# Reading an antibody interface on Thoeris ThsB

## The starting design and how it sits

We begin with an antibody Fv lying across strands, helices and loops of its target, the Thoeris protein ThsB, which contains a TIR-like domain.

The target sequence: MKIFISYTTRDKIITRDFLSILEFELSDLGDIYIDLLHNHSKNKQARVANELQQADIFMLLSTDSIKNSPWVKWEIDTAKAIDLHGVTIHADASTNEFSIDEIRLTISGAIDKLVAARKAPPLSL

The starting design: VH: QVQLVESGGGVVQPGRSLRLSCAASGFTDDWIPIHWVRQAPGKGLEWVALIELIFGNTYYSDSVKGRFTISRDNSKNTLYLQLKSLRPDDTAVYYCVGNSIDESPYIAVHWGQGTLVTVSS VL: DIQMTQSPSSLSASIGDRVTITCRASRHTTNYLNWYQHKPGRAPKLLIYEISNLEAGVPSRFSGSGSGTDFTFTISSLQPEDFATYYCQQYSSYSLAFGGGTKVDIK

Structure prediction before any mutation:
Amino acid sequence: MKIFISYTTRDKIITRDFLSILEFELSDLGDIYIDLLHNHSKNKQARVANELQQADIFMLLSTDSIKNSPWVKWEIDTAKAIDLHGVTIHADASTNEFSIDEIRLTISGAIDKLVAARKAPPLSL
Amino acid sequence: QVQLVESGGGVVQPGRSLRLSCAASGFTDDWIPIHWVRQAPGKGLEWVALIELIFGNTYYSDSVKGRFTISRDNSKNTLYLQLKSLRPDDTAVYYCVGNSIDESPYIAVHWGQGTLVTVSS
Amino acid sequence: DIQMTQSPSSLSASIGDRVTITCRASRHTTNYLNWYQHKPGRAPKLLIYEISNLEAGVPSRFSGSGSGTDFTFTISSLQPEDFATYYCQQYSSYSLAFGGGTKVDIK
């Protein structure tokens, strides 16, 4: 499974250090794409577009600043346009922290949904 | 001010269908999950279904999966719960429930007054 | 789905008594474990969120504790207005579960 992580660093809740820990903690669930860690290309938007096209799961890390990020909005709109399966994890509003356990459980649930959908016969129109 | 108003409850025969509505107002953030929770007479609270509004993902308890459908009218801030293949043990007060904006997105804090569904012959 | 086993299902206590209610999760889960008070004819009221955090405006006689699969709700000195049914509620990965409830009757 290829998992695309969408986030903003604007509110300093999500940091490079947190994203590095997250990549490690999720590595057993699939191939993790985190733009800050993995995108060294000169044309960063083209790289992101390619990664979105290849992803199986789009995961949004939701913080207060997320709705004001044009970049994240573009990623969400692009993911919806290509019918990429999307899930959201919210930061705890009182602590401004993410639960790694909640992230892992949410991704595992998304994987199970995708596996089940690929085994189900398509609906006849 | 967040307000949730349920409607569409009534008395129906087993095997029939019913659609419940939840009129939601005062939400400034469309990204908050909304739930249906029910309470059968003399019983406790039971979670029924959830919709998250960013991607439109729906989630169901095992007791209703395959029979109930949660949906949203994007133009009207209205949520629906379609109840199919109703059984007598679906008899309950059905609540529309919204999560917190200010504390944790995982806390159900906004409850409607409920709408009664009675399934009897 | 996660199952929440709540006990006791009912109890009777006198004003001033210490009341203890427990919930057990069917598996280890997140710390998104909440406690609600429900009185007939009213919407459920949040008392405790995320195991031990007291909701604003809730009296300090209410408290919560626990970890892993075992959680406890306590009323340190029961008051007449505490006659209600209490529920634990777990949230994990868009899966929600309520405990069966504990009806607290005042003698």
């Amino acid at each position: 499974m290829k998992i695309f992580i969408s986030y903003t660093t604007r509110d300093k809740i999500i940091t490079r250090d947190f994203l590095s820990i997250l990549e490690f903690e999720l590595s057993d669930l699939g191939d993790i794409y985190i733009d800050l860690l993995h995108n060294h290309s000169k044309n960063k938007q083209a790289r992101v577009a390619n990664e979105l096209q290849q992803a199986d799961i789009f995961m949004l890390l939701s913080t207060d600043s997320i709705k004001n990020s044009p970049w994240v909005k573009w990623e969400i709109d692009t993911a919806k346009a290509i019918d990429l399966h999307g899930v959201t994890i919210h930061a705890d509003a009182s602590t401004n922290e993410f639960s790694i356990d909640e992230i892992r459980l949410t991704i595992s649930g998304a994987i199970d949904k995708l596996v089940a959908a690929r085994k189900a016969p398509p609906l006849s129109l | 001010q967040v307000q949730l108003v349920e409607s569409g409850g009534g008395v129906v025969q087993p095997g029939r269908s019913l659609r419940l509505s939840c009129a939601a107002s005062g939400f400034t953030d469309d990204w908050i999950p909304i739930h249906w929770v029910r309470q059968a007479p003399g019983k406790g609270l039971e979670w029924v279904a959830l919709i998250e509004l960013i991607f439109g993902n729906t989630y169901y308890s095992d007791s209703v999966k395959g029979r109930f459908t949660i949906s949203r009218d994007n133009s009207k801030n209205t949520l629906y719960l379609q109840l199919k293949s109703l059984r007598p043990d679906d008899t309950a007060v059905y609540y529309c429930v919204g999560n917190s904006i200010d504390e944790s997105p995982y806390i159900a804090v906004h409850w409607g007054q409920g709408t009664l569904v009675t399934v009897s012959s | 789905d996660i199952q929440m086993t709540q006990s006791p299902s009912s109890l009777s206590a006198s004003i001033g008594d210490r009341v203890t209610i427990t919930c057990r999760a069917s598996r280890h889960t997140t710390n998104y474990l909440n406690w609600y008070q429900h009185k007939p004819g009213r919407a459920p009221k949040l008392l405790i969120y995320e195991i031990s955090n007291l909701e604003a405006g809730v009296p300090s006689r209410f408290s919560g504790s626990g970890s892993g699969t075992d959680f406890t709700f306590t009323i340190s000195s029961l008051q007449p207005e505490d006659f209600a049914t209490y529920y634990c509620q777990q949230y994990s990965s868009y899966s929600l579960a309520f405990g069966g409830g504990t009806k607290v009757d005042i003698k």

Every structure and binding effect here is computed, not measured. Numbering runs sequentially along each chain, and binder residues are marked heavy or light.

Heavy W31 rests against target L60, I66, K67 and I76, while heavy D29 forms a salt bridge with target K67. Heavy I54 and F55 cover neighbouring strands, and heavy P105 and Y106 meet target H90. The light chain lies along the helix carrying target E102, L105 and T106.

## The E102 helix and the H90 strand

Our first step pairs light Y32W with light S93G. The tyrosine leans on target E102; the serine touches target L105 and hydrogen-bonds with target E102, L105 and T106. The predicted effect on the binder's hold: looser. No reliable pose emerges. A bulkier ring or a floppier loop could be responsible, and we cannot separate them.

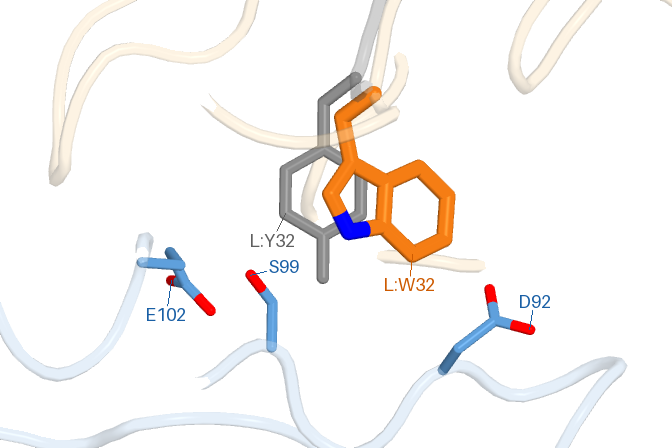
Light Y32W is shown with the old side chain gray, the new one orange, and target D92, S99 and E102 blue. Each close-up shows one of several predicted models, with close polar atoms joined by dashes; the text goes by what most predictions agree on, which may be fewer bonds.

Next come heavy I54F and heavy Y106L. The isoleucine contacts target L60, T88 and, through its backbone, K80; the tyrosine lies against target H90 and bonds to its backbone. Following these substitutions, the complex shows impaired predicted binding. Its geometry is uncertain. Leucine cannot supply that hydrogen bond, and phenylalanine may crowd the strands.

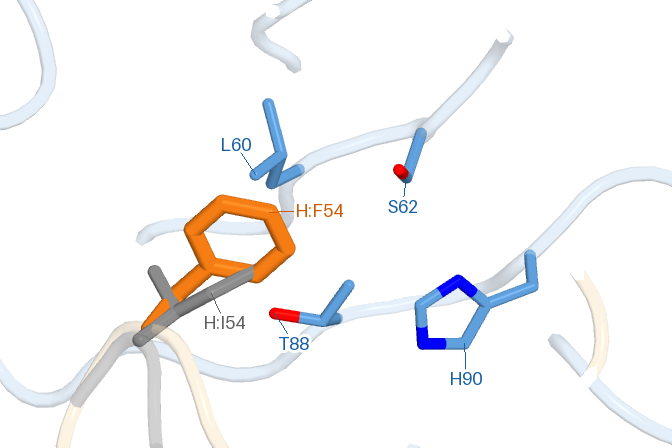
Heavy I54F is shown with target L60, S62, T88 and H90.

## Heavy-chain edges of the site

Now take heavy Y59F, where the tyrosine only grazes target V87 and K113. This appears detrimental to modelled binding. The hydroxyl may matter, but with no dependable pose, the contacts do not tell us why.

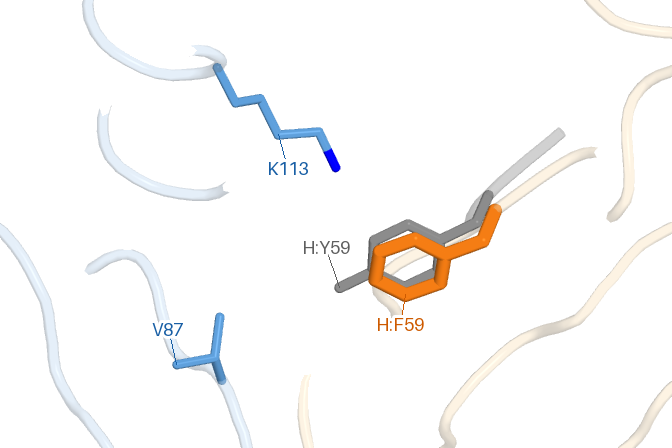
Heavy Y59F is shown beside target V87 and K113.

Heavy S104T adds a methyl group to a serine that brushes target D92 and A93. The computed hold is looser. The variant cannot be placed confidently; perhaps branching disturbs CDR-H3. The starting design remains our best so far, the incumbent.

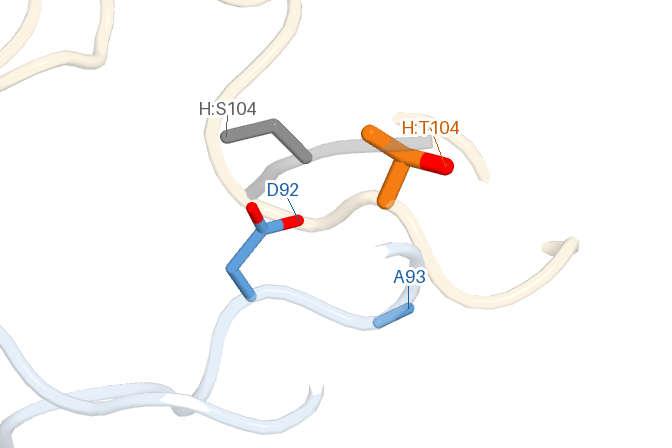
Heavy S104T is shown near target D92 and A93.

Heavy N57H replaces a CDR-H2 asparagine that hydrogen-bonds to the backbone of target G86. Following it, predicted binding is greatly improved, and this becomes the incumbent. Histidine keeps the bond and settles against target H85, while light T30 gains contact with target D101. Plausibly, the ring adds packing in this setting without sacrificing the polar anchor.

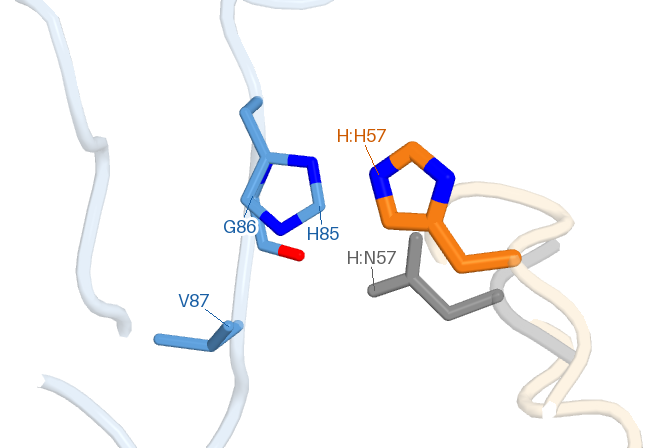
Heavy N57H is shown with target H85, G86 and V87.

## The light chain along the helix

Consider light T30V with light Y49I. The threonine touches target D101 and E102; the framework tyrosine has no lasting target contact. The pair appears highly detrimental to predicted binding, and no trustworthy pose results. Valine may suit the acidic surface poorly, or losing the tyrosine may unsettle nearby loops.

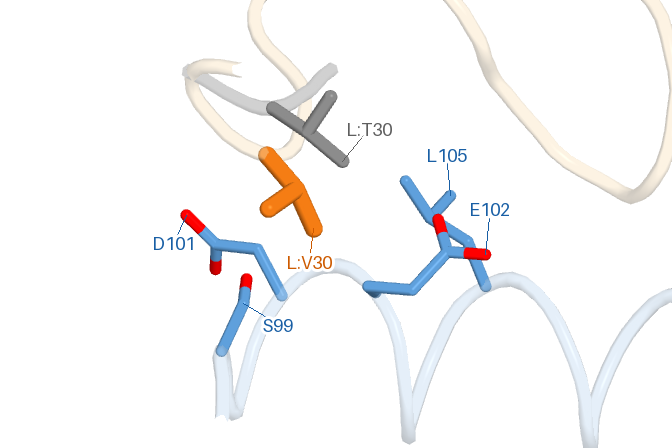
Light T30V, laid onto the earlier design's pose, is shown with target S99, D101, E102 and L105.

Light S93A changes the serine that touches target L105, bonds to the backbones of target L105 and T106, and uses its own backbone to bond with target E102. The predicted hold is tighter, so alanine joins heavy H57 in the incumbent. It retains the bond to target E102 and nestles against target L105 and T106. Losing hydrogen bonds need not hurt: a methyl group may fit here without the cost of stripping water from a hydroxyl.

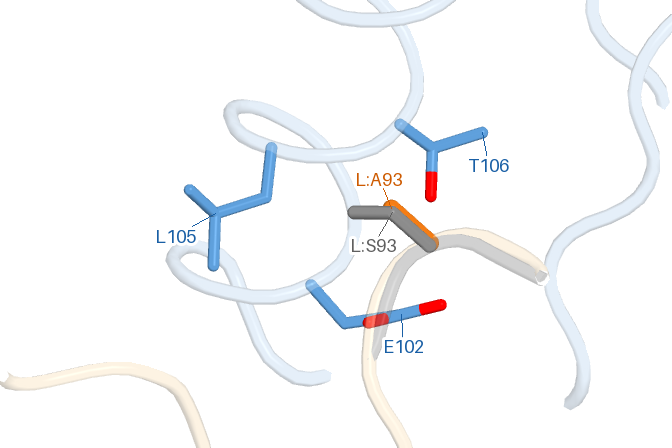
Light S93A is shown with target E102, L105 and T106.

Now light T30V is paired with light Y94E. The threonine meets target D101 and E102; the tyrosine rests on target V87 and T106 and bonds to the backbone of target T88. The complex shows severely impaired predicted binding, without a settled pose. Glutamate removes a ring and brings negative charge toward an acidic helix, a plausible penalty, though neither substitution is tested alone.

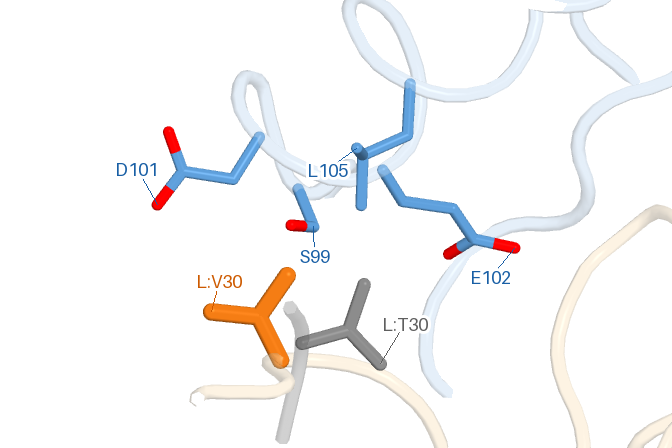
Light T30V is shown near target S99, D101, E102 and L105.

## CDR-H3 and the light-chain loops

Heavy I101W puts tryptophan where isoleucine makes no consistent contact with the target. It appears strongly detrimental to computed binding. The new ring does reach target K67 and H90, so the contacts do not explain the loss. Its bulk may strain the loop.

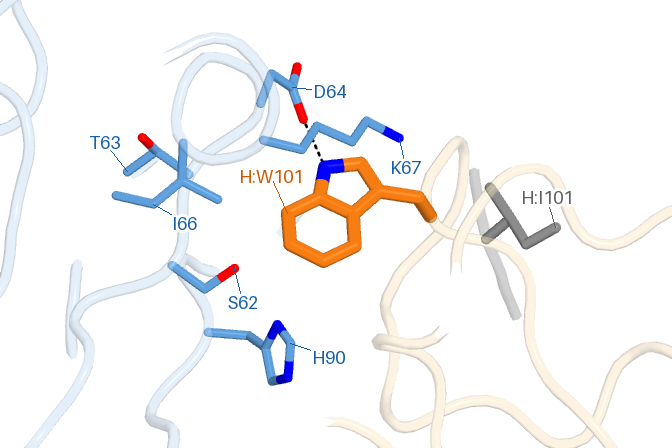
Heavy I101W is shown among target S62, T63, D64, I66, K67 and H90.

Light T29L alters a threonine that just skims target D101 and L105. The expected hold is far looser. We have no reliable pose, but the smaller, polar residue may help shape CDR-L1.

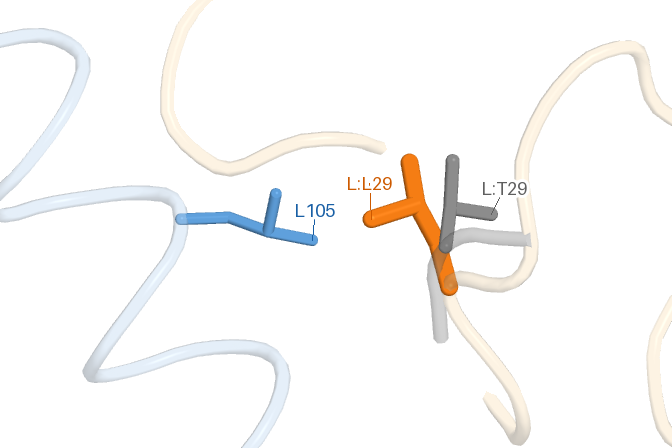
Light T29L, superimposed on the earlier design's pose, is shown with target L105.

With heavy Y106R we revisit the tyrosine that lies against target H90 and bonds to its backbone. Following this step, modelled binding is badly impaired, and the arrangement is uncertain. Arginine can donate hydrogen bonds, but its flexible, charged chain probably cannot reproduce the ring's fit.

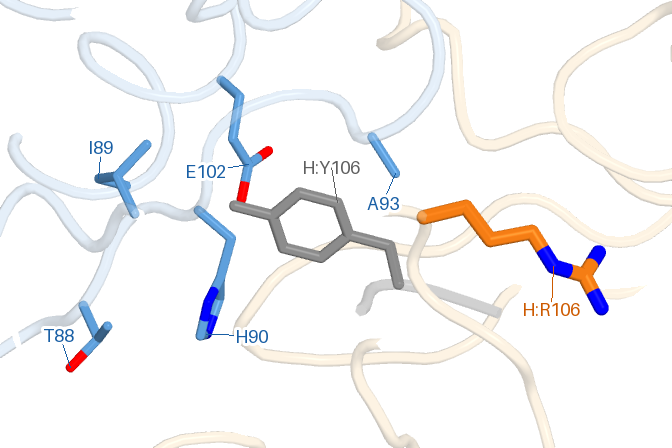
Heavy Y106R, laid onto the earlier design's pose, is shown with target T88, I89, H90, A93 and E102.

Heavy Y106Q offers a neutral amide in place of the same contacts with target H90. It appears very detrimental to predicted binding, with no convincing pose. Leucine, arginine and glutamine all lack a hydroxyl held on a rigid ring, which may be what this strand favors.

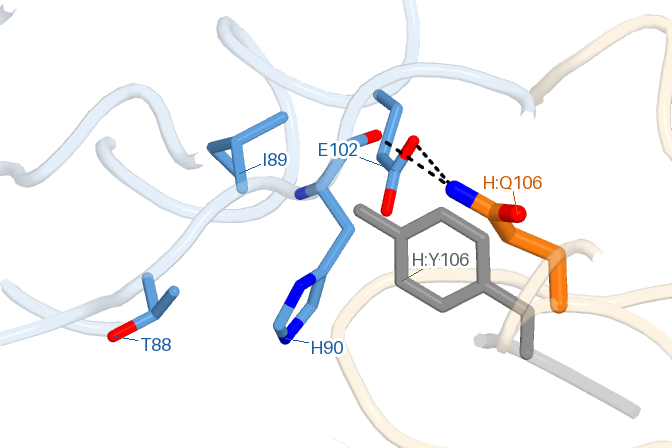
Heavy Y106Q is shown with target T88, I89, H90 and E102.

Light Y94S replaces the tyrosine spanning target V87, T106 and the backbone of target T88. The computed hold is much looser, and the placement is unresolved. Serine keeps a hydroxyl but probably lacks both the reach and the packing surface.

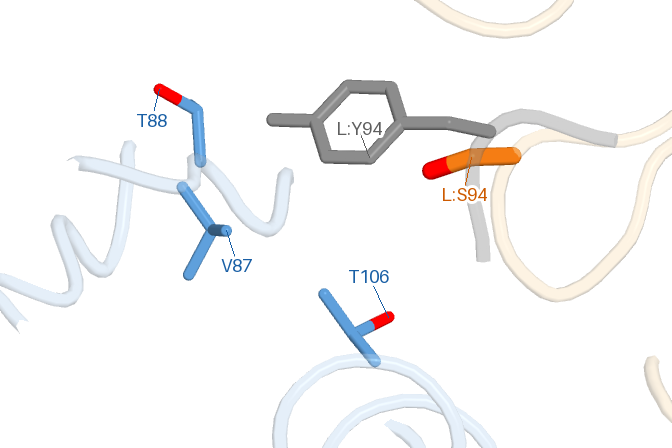
Light Y94S is shown with target V87, T88 and T106.

Light Y91F changes a tyrosine in glancing contact with target E102. Afterwards, the complex shows sharply impaired predicted binding. Phenylalanine makes the same faint contact, but heavy T58 loses its backbone hydrogen bond to target K113. The hydroxyl may therefore help set how the two chains sit on the target.

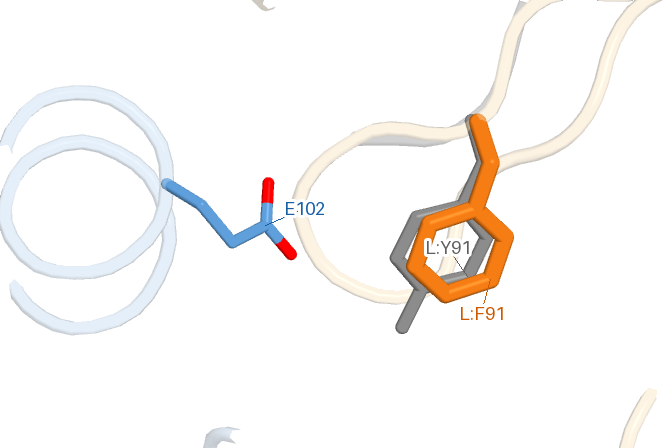
Light Y91F is shown beside target E102.

## The heavy chain from target H85 to H90

Our incumbent still carries heavy H57 and light A93. Now we combine heavy P33Y with heavy H57N. The proline has no stable target contact; the histidine touches target H85 and bonds to the backbone of target G86. The pair appears highly beneficial to predicted binding and gives a new incumbent.

Heavy Y33 both presses against target H90 and hydrogen-bonds to it. The restored asparagine keeps the bond to target G86 but gives up target H85. Elsewhere, heavy I101 now meets target K67 and H90, and heavy D102 forms a salt bridge with target K67. Light T30, Y32 and A93 lose packing against target D101, S99 and T106, respectively. Closer engagement around target H90 and K67 may outweigh those losses, but heavy P33Y is never tested alone, so the credit belongs to the pair.

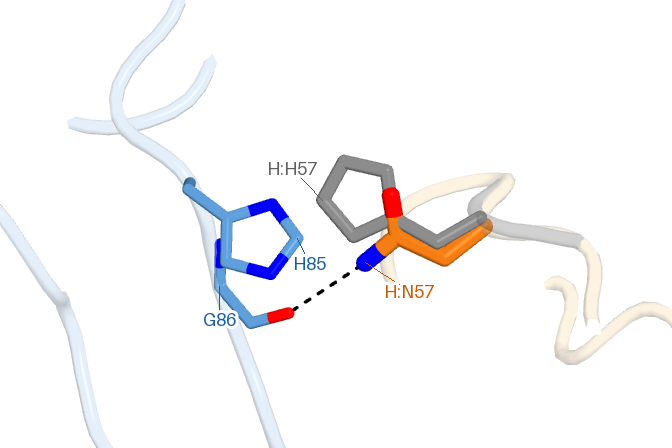
Heavy H57N is shown with target H85 and G86.

## The whole interface

This incumbent is the best design overall. It differs from the start by heavy P33Y and light S93A, and is predicted to bind far better, with a confidently modelled interface.

Its sequence: VH: QVQLVESGGGVVQPGRSLRLSCAASGFTDDWIYIHWVRQAPGKGLEWVALIELIFGNTYYSDSVKGRFTISRDNSKNTLYLQLKSLRPDDTAVYYCVGNSIDESPYIAVHWGQGTLVTVSS VL: DIQMTQSPSSLSASIGDRVTITCRASRHTTNYLNWYQHKPGRAPKLLIYEISNLEAGVPSRFSGSGSGTDFTFTISSLQPEDFATYYCQQYSAYSLAFGGGTKVDIK

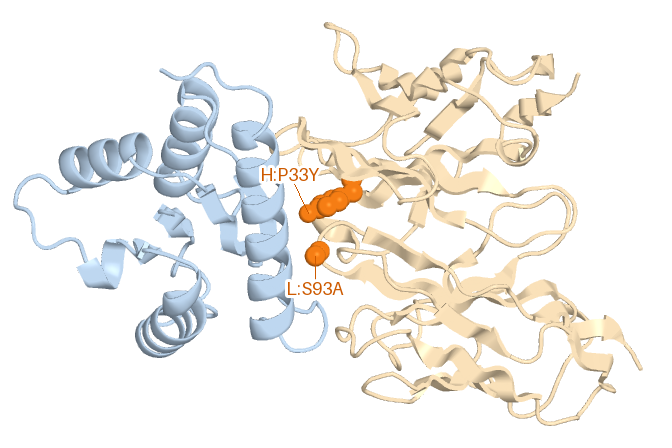
The final complex is shown with the target pale blue, the binder pale orange and the side chains that differ from the start as orange spheres.

So what does this target want? Around target H90, the predictions favor rings that also hydrogen-bond, as heavy Y33 and Y106 do. Around target K67, the favored design supplies acidic partners, heavy D29 and D102. Hydrophobic heavy W31, I54 and F55 cover the adjoining surface. Heavy position 57 offers a hydrogen bond to the backbone of target G86, from asparagine or histidine depending on context. Along the helix, the predictions favor a small alanine at light 93 and a tyrosine at light 94 that reaches across to target T88.

They argue against replacing heavy Y106 or light Y94 with nonaromatic residues, removing the hydroxyl from heavy Y59 or light Y91, and enlarging heavy I101, heavy S104 or light T29. In these models, a residue that hardly meets the target is not necessarily free to change.